# Design review: a 71-residue minibinder against a Bacillus protein

The target is a DUF4376 domain-containing protein from Bacillus.

Target sequence: MRIQGSMDYVKEIEVNVDTVYVRSNIQRIETDEFVGWEYDEVQWNKDEYISYLANQNDINQLKEKQLTANEKYELLDKNSAPIEEMKIYKMAQLDEACNLSIIKGFIHPINGINYLFSCSLSAQANFQGSDALFKDGLITEAEWTVENIENGRIERILIDKEMFTSIKLHVFQHINDNISKLRNELQPMVEKAETAYEIDNINW

Starting binder: SEFLEAIRENIEVFREILESGKISEEDRAVAEKILENLEKDEKFYEKPDTPDGDLFNYLQGFSPSFFEDLI

Folding the sequences together gives this model.
Amino acid sequence: MRIQGSMDYVKEIEVNVDTVYVRSNIQRIETDEFVGWEYDEVQWNKDEYISYLANQNDINQLKEKQLTANEKYELLDKNSAPIEEMKIYKMAQLDEACNLSIIKGFIHPINGINYLFSCSLSAQANFQGSDALFKDGLITEAEWTVENIENGRIERILIDKEMFTSIKLHVFQHINDNISKLRNELQPMVEKAETAYEIDNINW
Amino acid sequence: SEFLEAIRENIEVFREILESGKISEEDRAVAEKILENLEKDEKFYEKPDTPDGDLFNYLQGFSPSFFEDLI
């Protein structure tokens, strides 16, 4: 079926809970009236698509696609994949989950209110930049964009040097805890696993 | 390796932070957990054929100089 849409880009393979969308003949459309994409789309049942890929010796074909590590693991036929290949895909899945968990950020109280602090790459750079400014005495407060956990609102709050000093420890703890879970807890479990069932039950 | 040395430098900084008594009791528990995890990471990355990991990128951003004012 030929589809038109105004999304920023078109994903060749989109993996959902029970379905897989496979897209082809992807063309950019830029007119005075419409900016977007046009493409062909086929909808698959996910289990049927996994079986289709398995019948085509599909581990190498998955590597050629623009898929997340989680999507690559989900499309692997767990009944027939060699155990060592399944471990490679599982480790990539866990590594991706670890990175996403870090980027989601951490919760820290300011004046008794719990806020979610971003830990995106740009937020990490802002932590470093703000540290330099505090240390040089160029600022006494920094404005920080955070999410109030109790109401879900995005707020701008003021962080003084004392608050920032505590936050410095918490951002590193957040990063270190996630990496330690990956490297010291989950990775050894994957390495010791002997069956597809064992591998599939090791999750973030 | 350069990565393992960065882990060890942060271990030393966090030991000094905990010895200094400069940080609050709440922050002390955080620093103790960080040190515990760094010590586990040191053992993990000492194994032969362990590749440098994504932790190296984060340690470059949060180097010992970032935390030295807590000592």

All structures and all shifts in binding described here are computed predictions; none was measured.

Trial 1. N37I + L70V. Binding to the target after these substitutions was predicted to be reduced, and the baseline stayed as it was. Asn37, on binder helix 2, had hydrogen-bonded to the target's Asp177 and lain against its Ser180. Ile37 still touched Asp177, and Asn176 too, but without the hydrogen bond. On helix 4, Val70 kept the contact with the target's Thr165 and lost the one with Leu169. A likely reason is that a greasy side chain cannot satisfy a charged neighbor such as Asp177, though the shorter residue at 70 may have contributed.

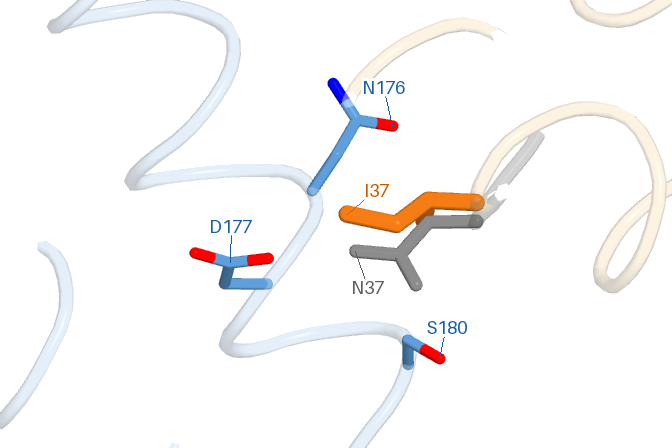
Close-up of N37I near target residues Asn176, Asp177 and Ser180, with the old side chain in gray, the new one in orange and the target in blue. In every panel, a dashed line is a polar contact in that particular model; the discussion ignores those that don't recur across predictions.

Trial 2. K33R + Y58H. In the presence of these substitutions, predicted binding to the target appeared enhanced, and the pair became the new baseline. Lys33, on helix 2, had only grazed the target's Gln173 and Asp177; Arg33 lay against both and formed a salt bridge with Asp177. On helix 3, Tyr58 had hydrogen-bonded to the target's Asn99 and covered Ile102, Gln124, Ile175 and Ile179. His58 kept the Asn99 bond, added one to Gln124, and touched Ile102 and Ile103, giving up some packing for polar contact. The opposite charges of Arg33 and Asp177 probably helped, but the two changes were not separated.

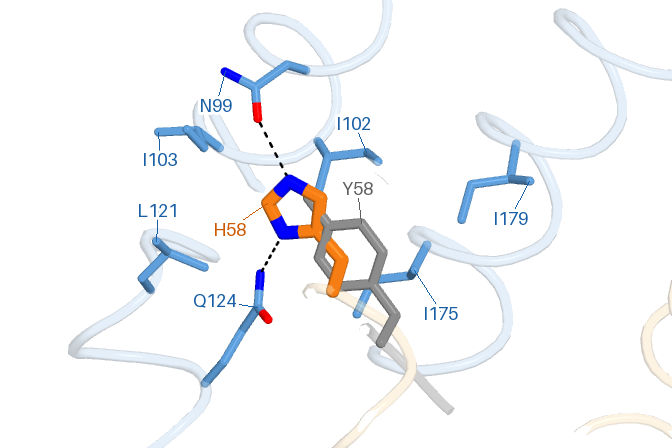
Close-up of Y58H beside target residues Asn99, Ile102, Ile103, Leu121, Gln124, Ile175 and Ile179.

Trial 3. V30N + R33Y + F44Y + H58L. Affinity of the binder for the target, with the baseline as reference, was predicted to decrease sharply, so none of the four was kept. On helix 2, Asn30 lost Val30's contacts with the target's Leu169 and Gln173. Tyr33 hydrogen-bonded to Asp177 but had no salt bridge, and Tyr44 moved from the target's Arg183 and Gln187 to Asn184. On helix 3, Leu58 lost both hydrogen bonds, to Asn99 and Gln124, and settled against Phe172, Ile175 and Asn176. The loss of polar and charged pairing at 33 and 58 is a plausible cause, but the shares cannot be divided.

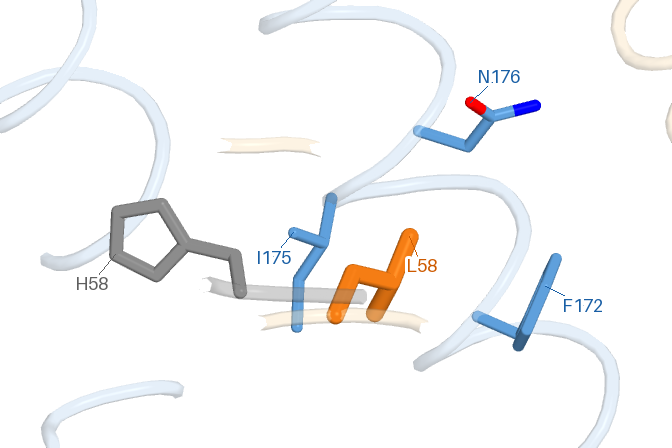
Close-up of H58L near target residues Phe172, Ile175 and Asn176, with the old binder laid onto the new pose.

Trial 4. I34V + F66R. Binding to the target after these substitutions was predicted to be reduced, and the baseline was retained. Phe66, on helix 4, had covered the target's Gln128, Asp131 and Lys168. Arg66 lost all of that side-chain packing, while the backbone hydrogen bonds to Lys135 and Lys168 remained. On helix 2, Val34 lost contact with the target's Leu169 but still touched Phe172 and Gln173. The loss of Phe66's broad aromatic surface probably mattered, with an uncertain contribution from the smaller Val34.

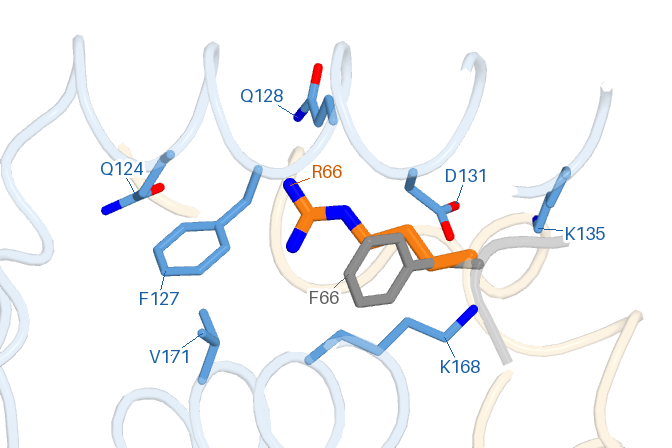
Close-up of F66R among target residues Gln124, Phe127, Gln128, Asp131, Lys135, Lys168 and Val171.

Trial 5. D27A + L70T. In the presence of these substitutions, predicted binding to the target appeared strongly diminished, and the baseline did not change. Asp27 on helix 2 and Leu70 on helix 4 had both rested against the target's Leu169. The model could not place the variant reliably, so there are no new contacts to compare. Both replacements are smaller, and Thr70 is also more polar than Leu, which may have weakened the cover over Leu169.

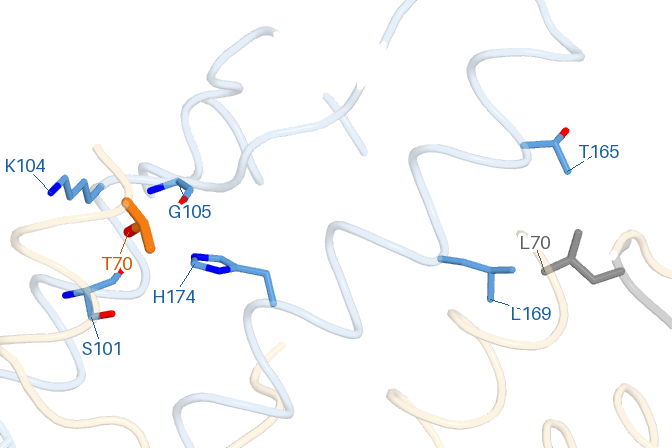
Close-up of L70T near target residues Ser101, Lys104, Gly105, Thr165, Leu169 and His174, with the variant laid onto the earlier design's pose.

Trial 6. N37L + L38Y + F62Y + F66I. Affinity of the binder for the target, with the baseline as reference, was predicted to fall by a large margin, and all four were dropped. Before the change, Asn37 hydrogen-bonded to the target's Asp177, and its neighbor Leu38 touched Phe172. Phe62, in the loop before helix 4, filled a pocket lined by Gln124, Val171, Phe172 and Ile175, and Phe66 covered Gln128, Asp131 and Lys168. The variant had no dependable predicted placement, so the cause cannot be assigned to any one position.

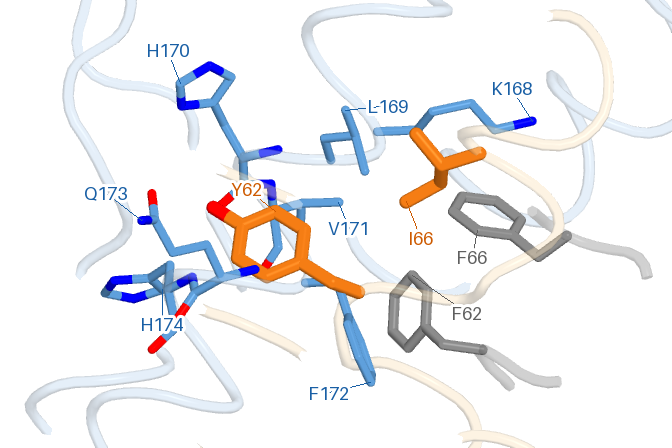
Close-up of F62Y and F66I near target residues Lys168, Leu169, His170, Val171, Phe172, Gln173 and His174, with the variant laid onto the earlier design's pose.

Trial 7. R33H + L38H. Binding to the target after these substitutions was predicted to be reduced, and the baseline stood. His33 kept contact with the target's Gln173 and hydrogen-bonded to Asp177, but the salt bridge made by Arg33 was gone. His38 still touched Phe172 and gained contact and a hydrogen bond with Asn176. That gain evidently did not compensate in the prediction, perhaps because histidine carries a weaker positive charge than arginine opposite Asp177.

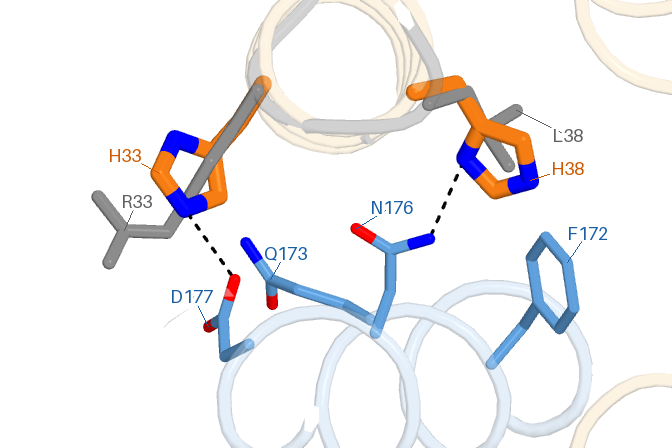
Close-up of R33H and L38H near target residues Phe172, Gln173, Asn176 and Asp177.

Trial 8. N10G + F44Y + L55Y + G61M. In the presence of these substitutions, predicted binding to the target appeared diminished, and the baseline was kept. Gly10, on helix 1, lost a glancing touch on the target's Phe172. Tyr44 kept Arg183 and exchanged packing on Gln187 for a hydrogen bond to it. On helix 3, Tyr55 gave up Cys98 for Arg183 while holding Ile179, and Met61 gained contact with Gln124 and Gln128. Contacts were gained as well as lost, so they do not explain the result.

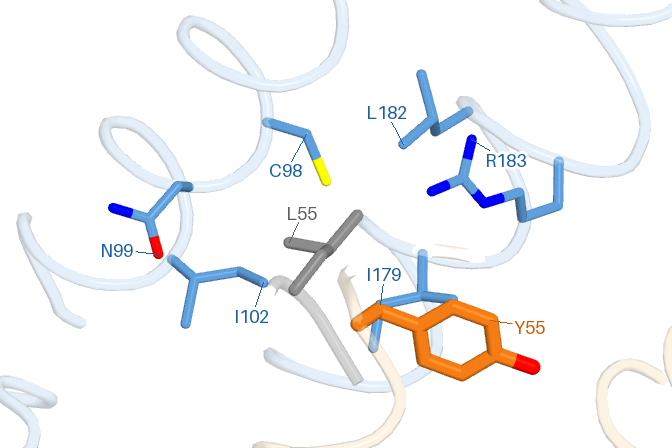
Close-up of L55Y near target residues Cys98, Asn99, Ile102, Ile179, Leu182 and Arg183.

Trial 9. P48H + D54I + N57K + G61A. Affinity of the binder for the target, with the baseline as reference, was predicted to increase, and all four became part of the new baseline. His48, in the loop after helix 2, formed a hydrogen bond to the target's Glu191 where Pro48 had made no steady contact. On helix 3, Ile54 reached Asn99, and Ala61 touched Gln124 while its backbone hydrogen-bonded to Gln128. Lys57 still only brushed Gln124. The new contacts at 48, 54 and 61 fit the gain, though none was tested alone.

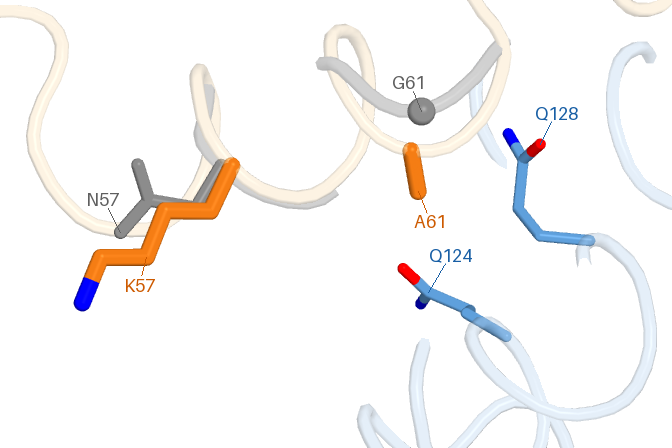
Close-up of G61A and N57K near target residues Gln124 and Gln128.

Trial 10. F44E + P51W + F66D + D69E. Binding to the target after these substitutions was predicted to be greatly reduced, and the baseline remained. Glu44 left the target's Arg183 and Gln187 for Asn184, and Trp51, in the loop, found no steady contact. Asp66 formed a salt bridge with Lys135 but lost Phe66's packing on Phe127, Gln128, Asp131 and Lys168. Glu69 kept the salt bridge to Lys168 and lost contact with Lys135. Asp66 also sat close to the target's Asp131, where like charges would be expected to repel.

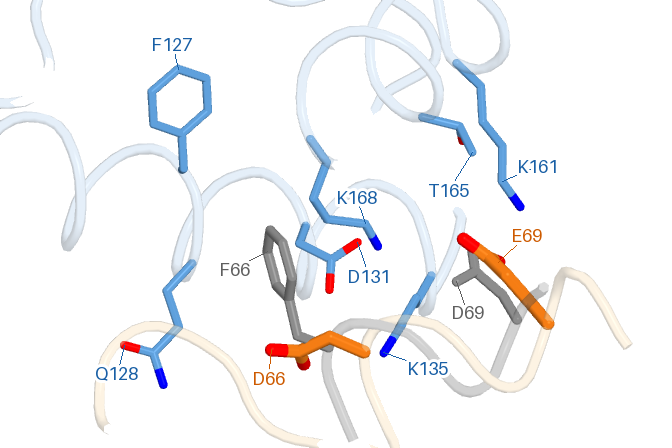
Close-up of F66D and D69E among target residues Phe127, Gln128, Asp131, Lys135, Lys161, Thr165 and Lys168.

Trial 11. L38F + F44Y. In the presence of these substitutions, predicted binding to the target appeared diminished, and neither was adopted. Phe38 shifted from the target's Asn176 to Phe172. Tyr44 kept Gln187, adding a hydrogen bond to it, but lost Arg183. Elsewhere, His48 lost its hydrogen bond to Glu191. With contacts moving in both directions, the cause remains open.

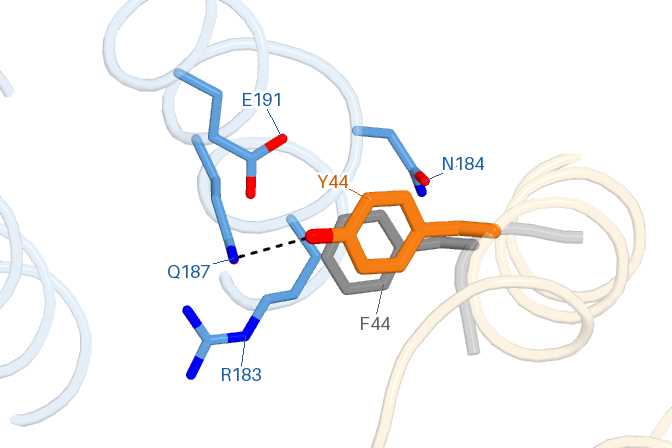
Close-up of F44Y near target residues Arg183, Asn184, Gln187 and Glu191.

Trial 12. F44R + L55M + K57E + F67Y. Affinity of the binder for the target, with the baseline as reference, was predicted to drop steeply, and the baseline held. Arg44 hydrogen-bonded to the backbone of the target's Arg183 but lost Gln187. Met55 kept Ile179 and lost Cys98, while Glu57 gained Leu121. On helix 4, Tyr67 bonded to the backbone of Lys168 and kept Phe172 but lost Leu169. Tyr45 also lost its contacts with Arg183. Placing Arg44 beside the positively charged Arg183 may have been costly, though four changes came together.

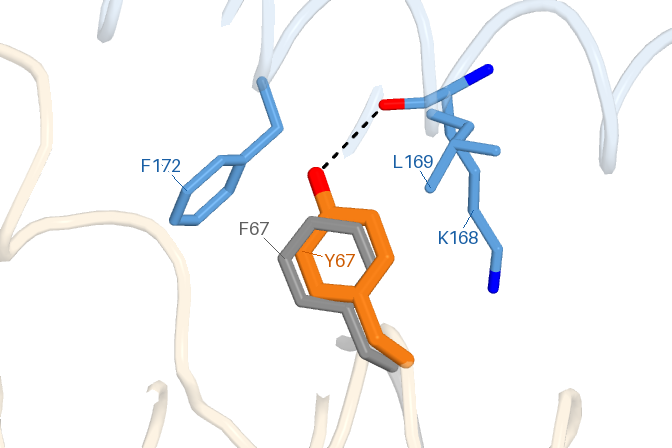
Close-up of F67Y near target residues Lys168, Leu169 and Phe172.

Trial 13. F3M + L59M. Binding to the target after these substitutions was predicted to be improved, and both entered the new baseline. Phe3, on helix 1, had made no steady contact; Met3 lay against the target's Ile179. On helix 3, Leu59 had touched both Phe172 and Ile179, and Met59 kept only Phe172. Met3 thus took over contact with Ile179, a sensible match of two nonpolar side chains, but the pair was not split.

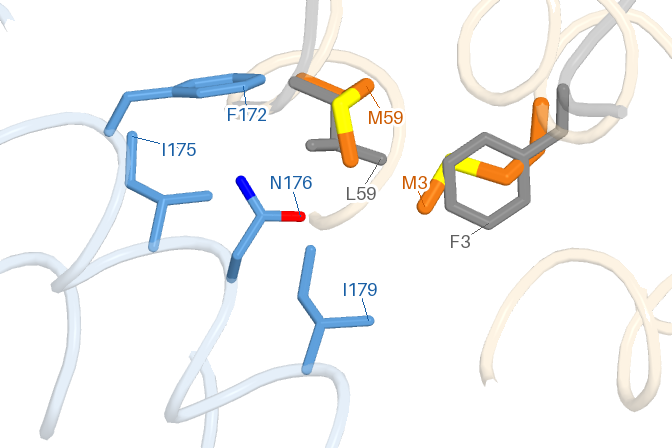
Close-up of L59M and F3M near target residues Phe172, Ile175, Asn176 and Ile179.

Trial 14. N37Q + F67V. In the presence of these substitutions, predicted binding to the target appeared strongly diminished, and the baseline was unchanged. Gln37 kept the hydrogen bond to the target's Asp177 and contact with Ser180. Val67 lost every steady contact Phe67 had made, with Lys168, Leu169 and Phe172. Asp27 also lost its hydrogen bond to Ser166. Valine is probably too small to fill the space left by phenylalanine.

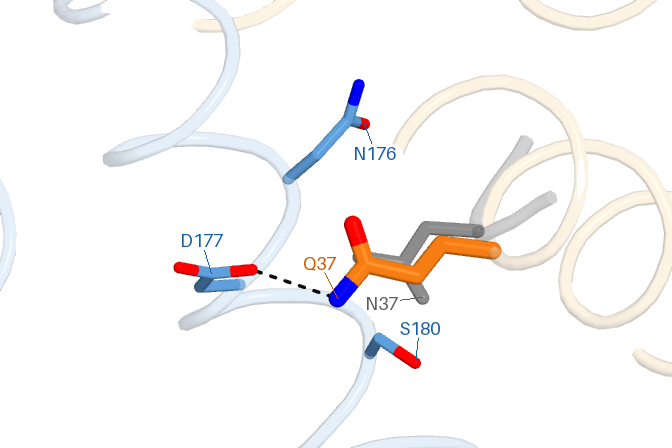
Close-up of N37Q near target residues Asn176, Asp177 and Ser180.

Trial 15. L55H + H58Y. Affinity of the binder for the target, with the baseline as reference, was predicted to decrease, and the baseline stood. His55 still touched the target's Cys98 and Ile179. Tyr58 kept the hydrogen bond to Asn99 and packed on Leu121 and Gln124 as well as Ile102 and Ile175, but lost the hydrogen bond to Gln124. Met3 and Asn10 also lost their contacts with Ile179 and Phe172. The lost polar bond at 58 may have counted, although a polar residue at 55 could have done harm too.

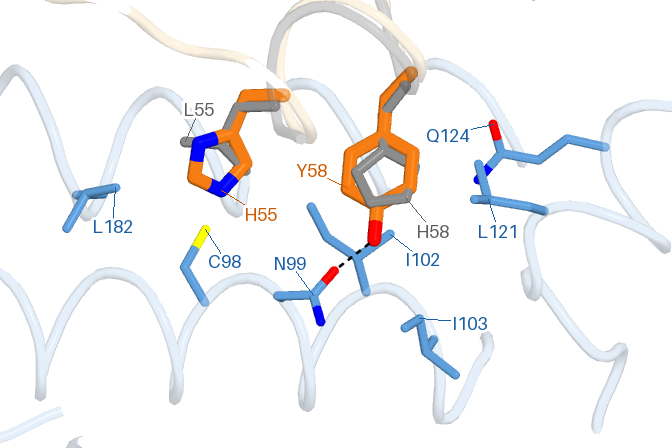
Close-up of H58Y and L55H near target residues Cys98, Asn99, Ile102, Ile103, Leu121, Gln124 and Leu182.

The best design was therefore the one from Trial 13, predicted to bind far better than the starting binder. It carries F3M + K33R + P48H + D54I + N57K + Y58H + L59M + G61A.

Final binder: SEMLEAIRENIEVFREILESGKISEEDRAVAERILENLEKDEKFYEKHDTPDGILFKHMQAFSPSFFEDLI

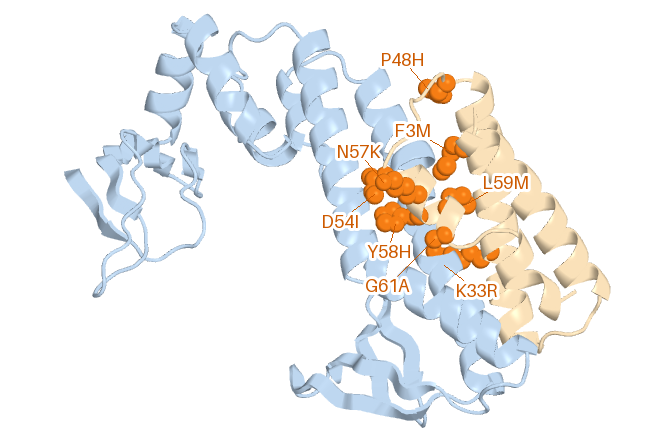
The whole final complex, with the target in pale blue, the binder in pale orange and the side chains that differ from the start as orange spheres.

What this target wants from a binder

The predictions favor a nonpolar core ringed by well-placed polar and charged side chains. At the core, Phe62, Phe66 and Phe67 cover the target's Phe127, Lys168, Leu169, Phe172 and Ile175. Large aromatic residues are the safer choice at 66 and 67: Arg, Ile and Asp at 66, and Val and Tyr at 67, all appeared in variants that fared worse, always alongside other changes. Leu70 and Ile34 add nonpolar cover over Leu169, and smaller replacements there also came with losses.

Around this core, position 33 favors Arg, facing the target's Asp177, over Tyr or His. Position 37 favors Asn; Ile, Leu and Gln did no better in combination, even though Gln kept the hydrogen bond to Asp177. Position 58 favors His, which can hydrogen-bond to both Asn99 and Gln124. Phe remains the best-supported choice at 44, beside Arg183 and Gln187, since Tyr, Glu and Arg all came with losses. Leu55 likewise outlasted Tyr, Met and His.

Met3, His48, Ile54 and Ala61 each added a modelled contact at the edges, but they arrived in groups, so their separate worth is unknown. The changes to avoid first are shrinking the nonpolar core, placing acidic side chains near Asp131 without need, and giving up the charge pairing with Asp177. A gained hydrogen bond alone is weak evidence: several variants gained one and were still predicted to bind less well.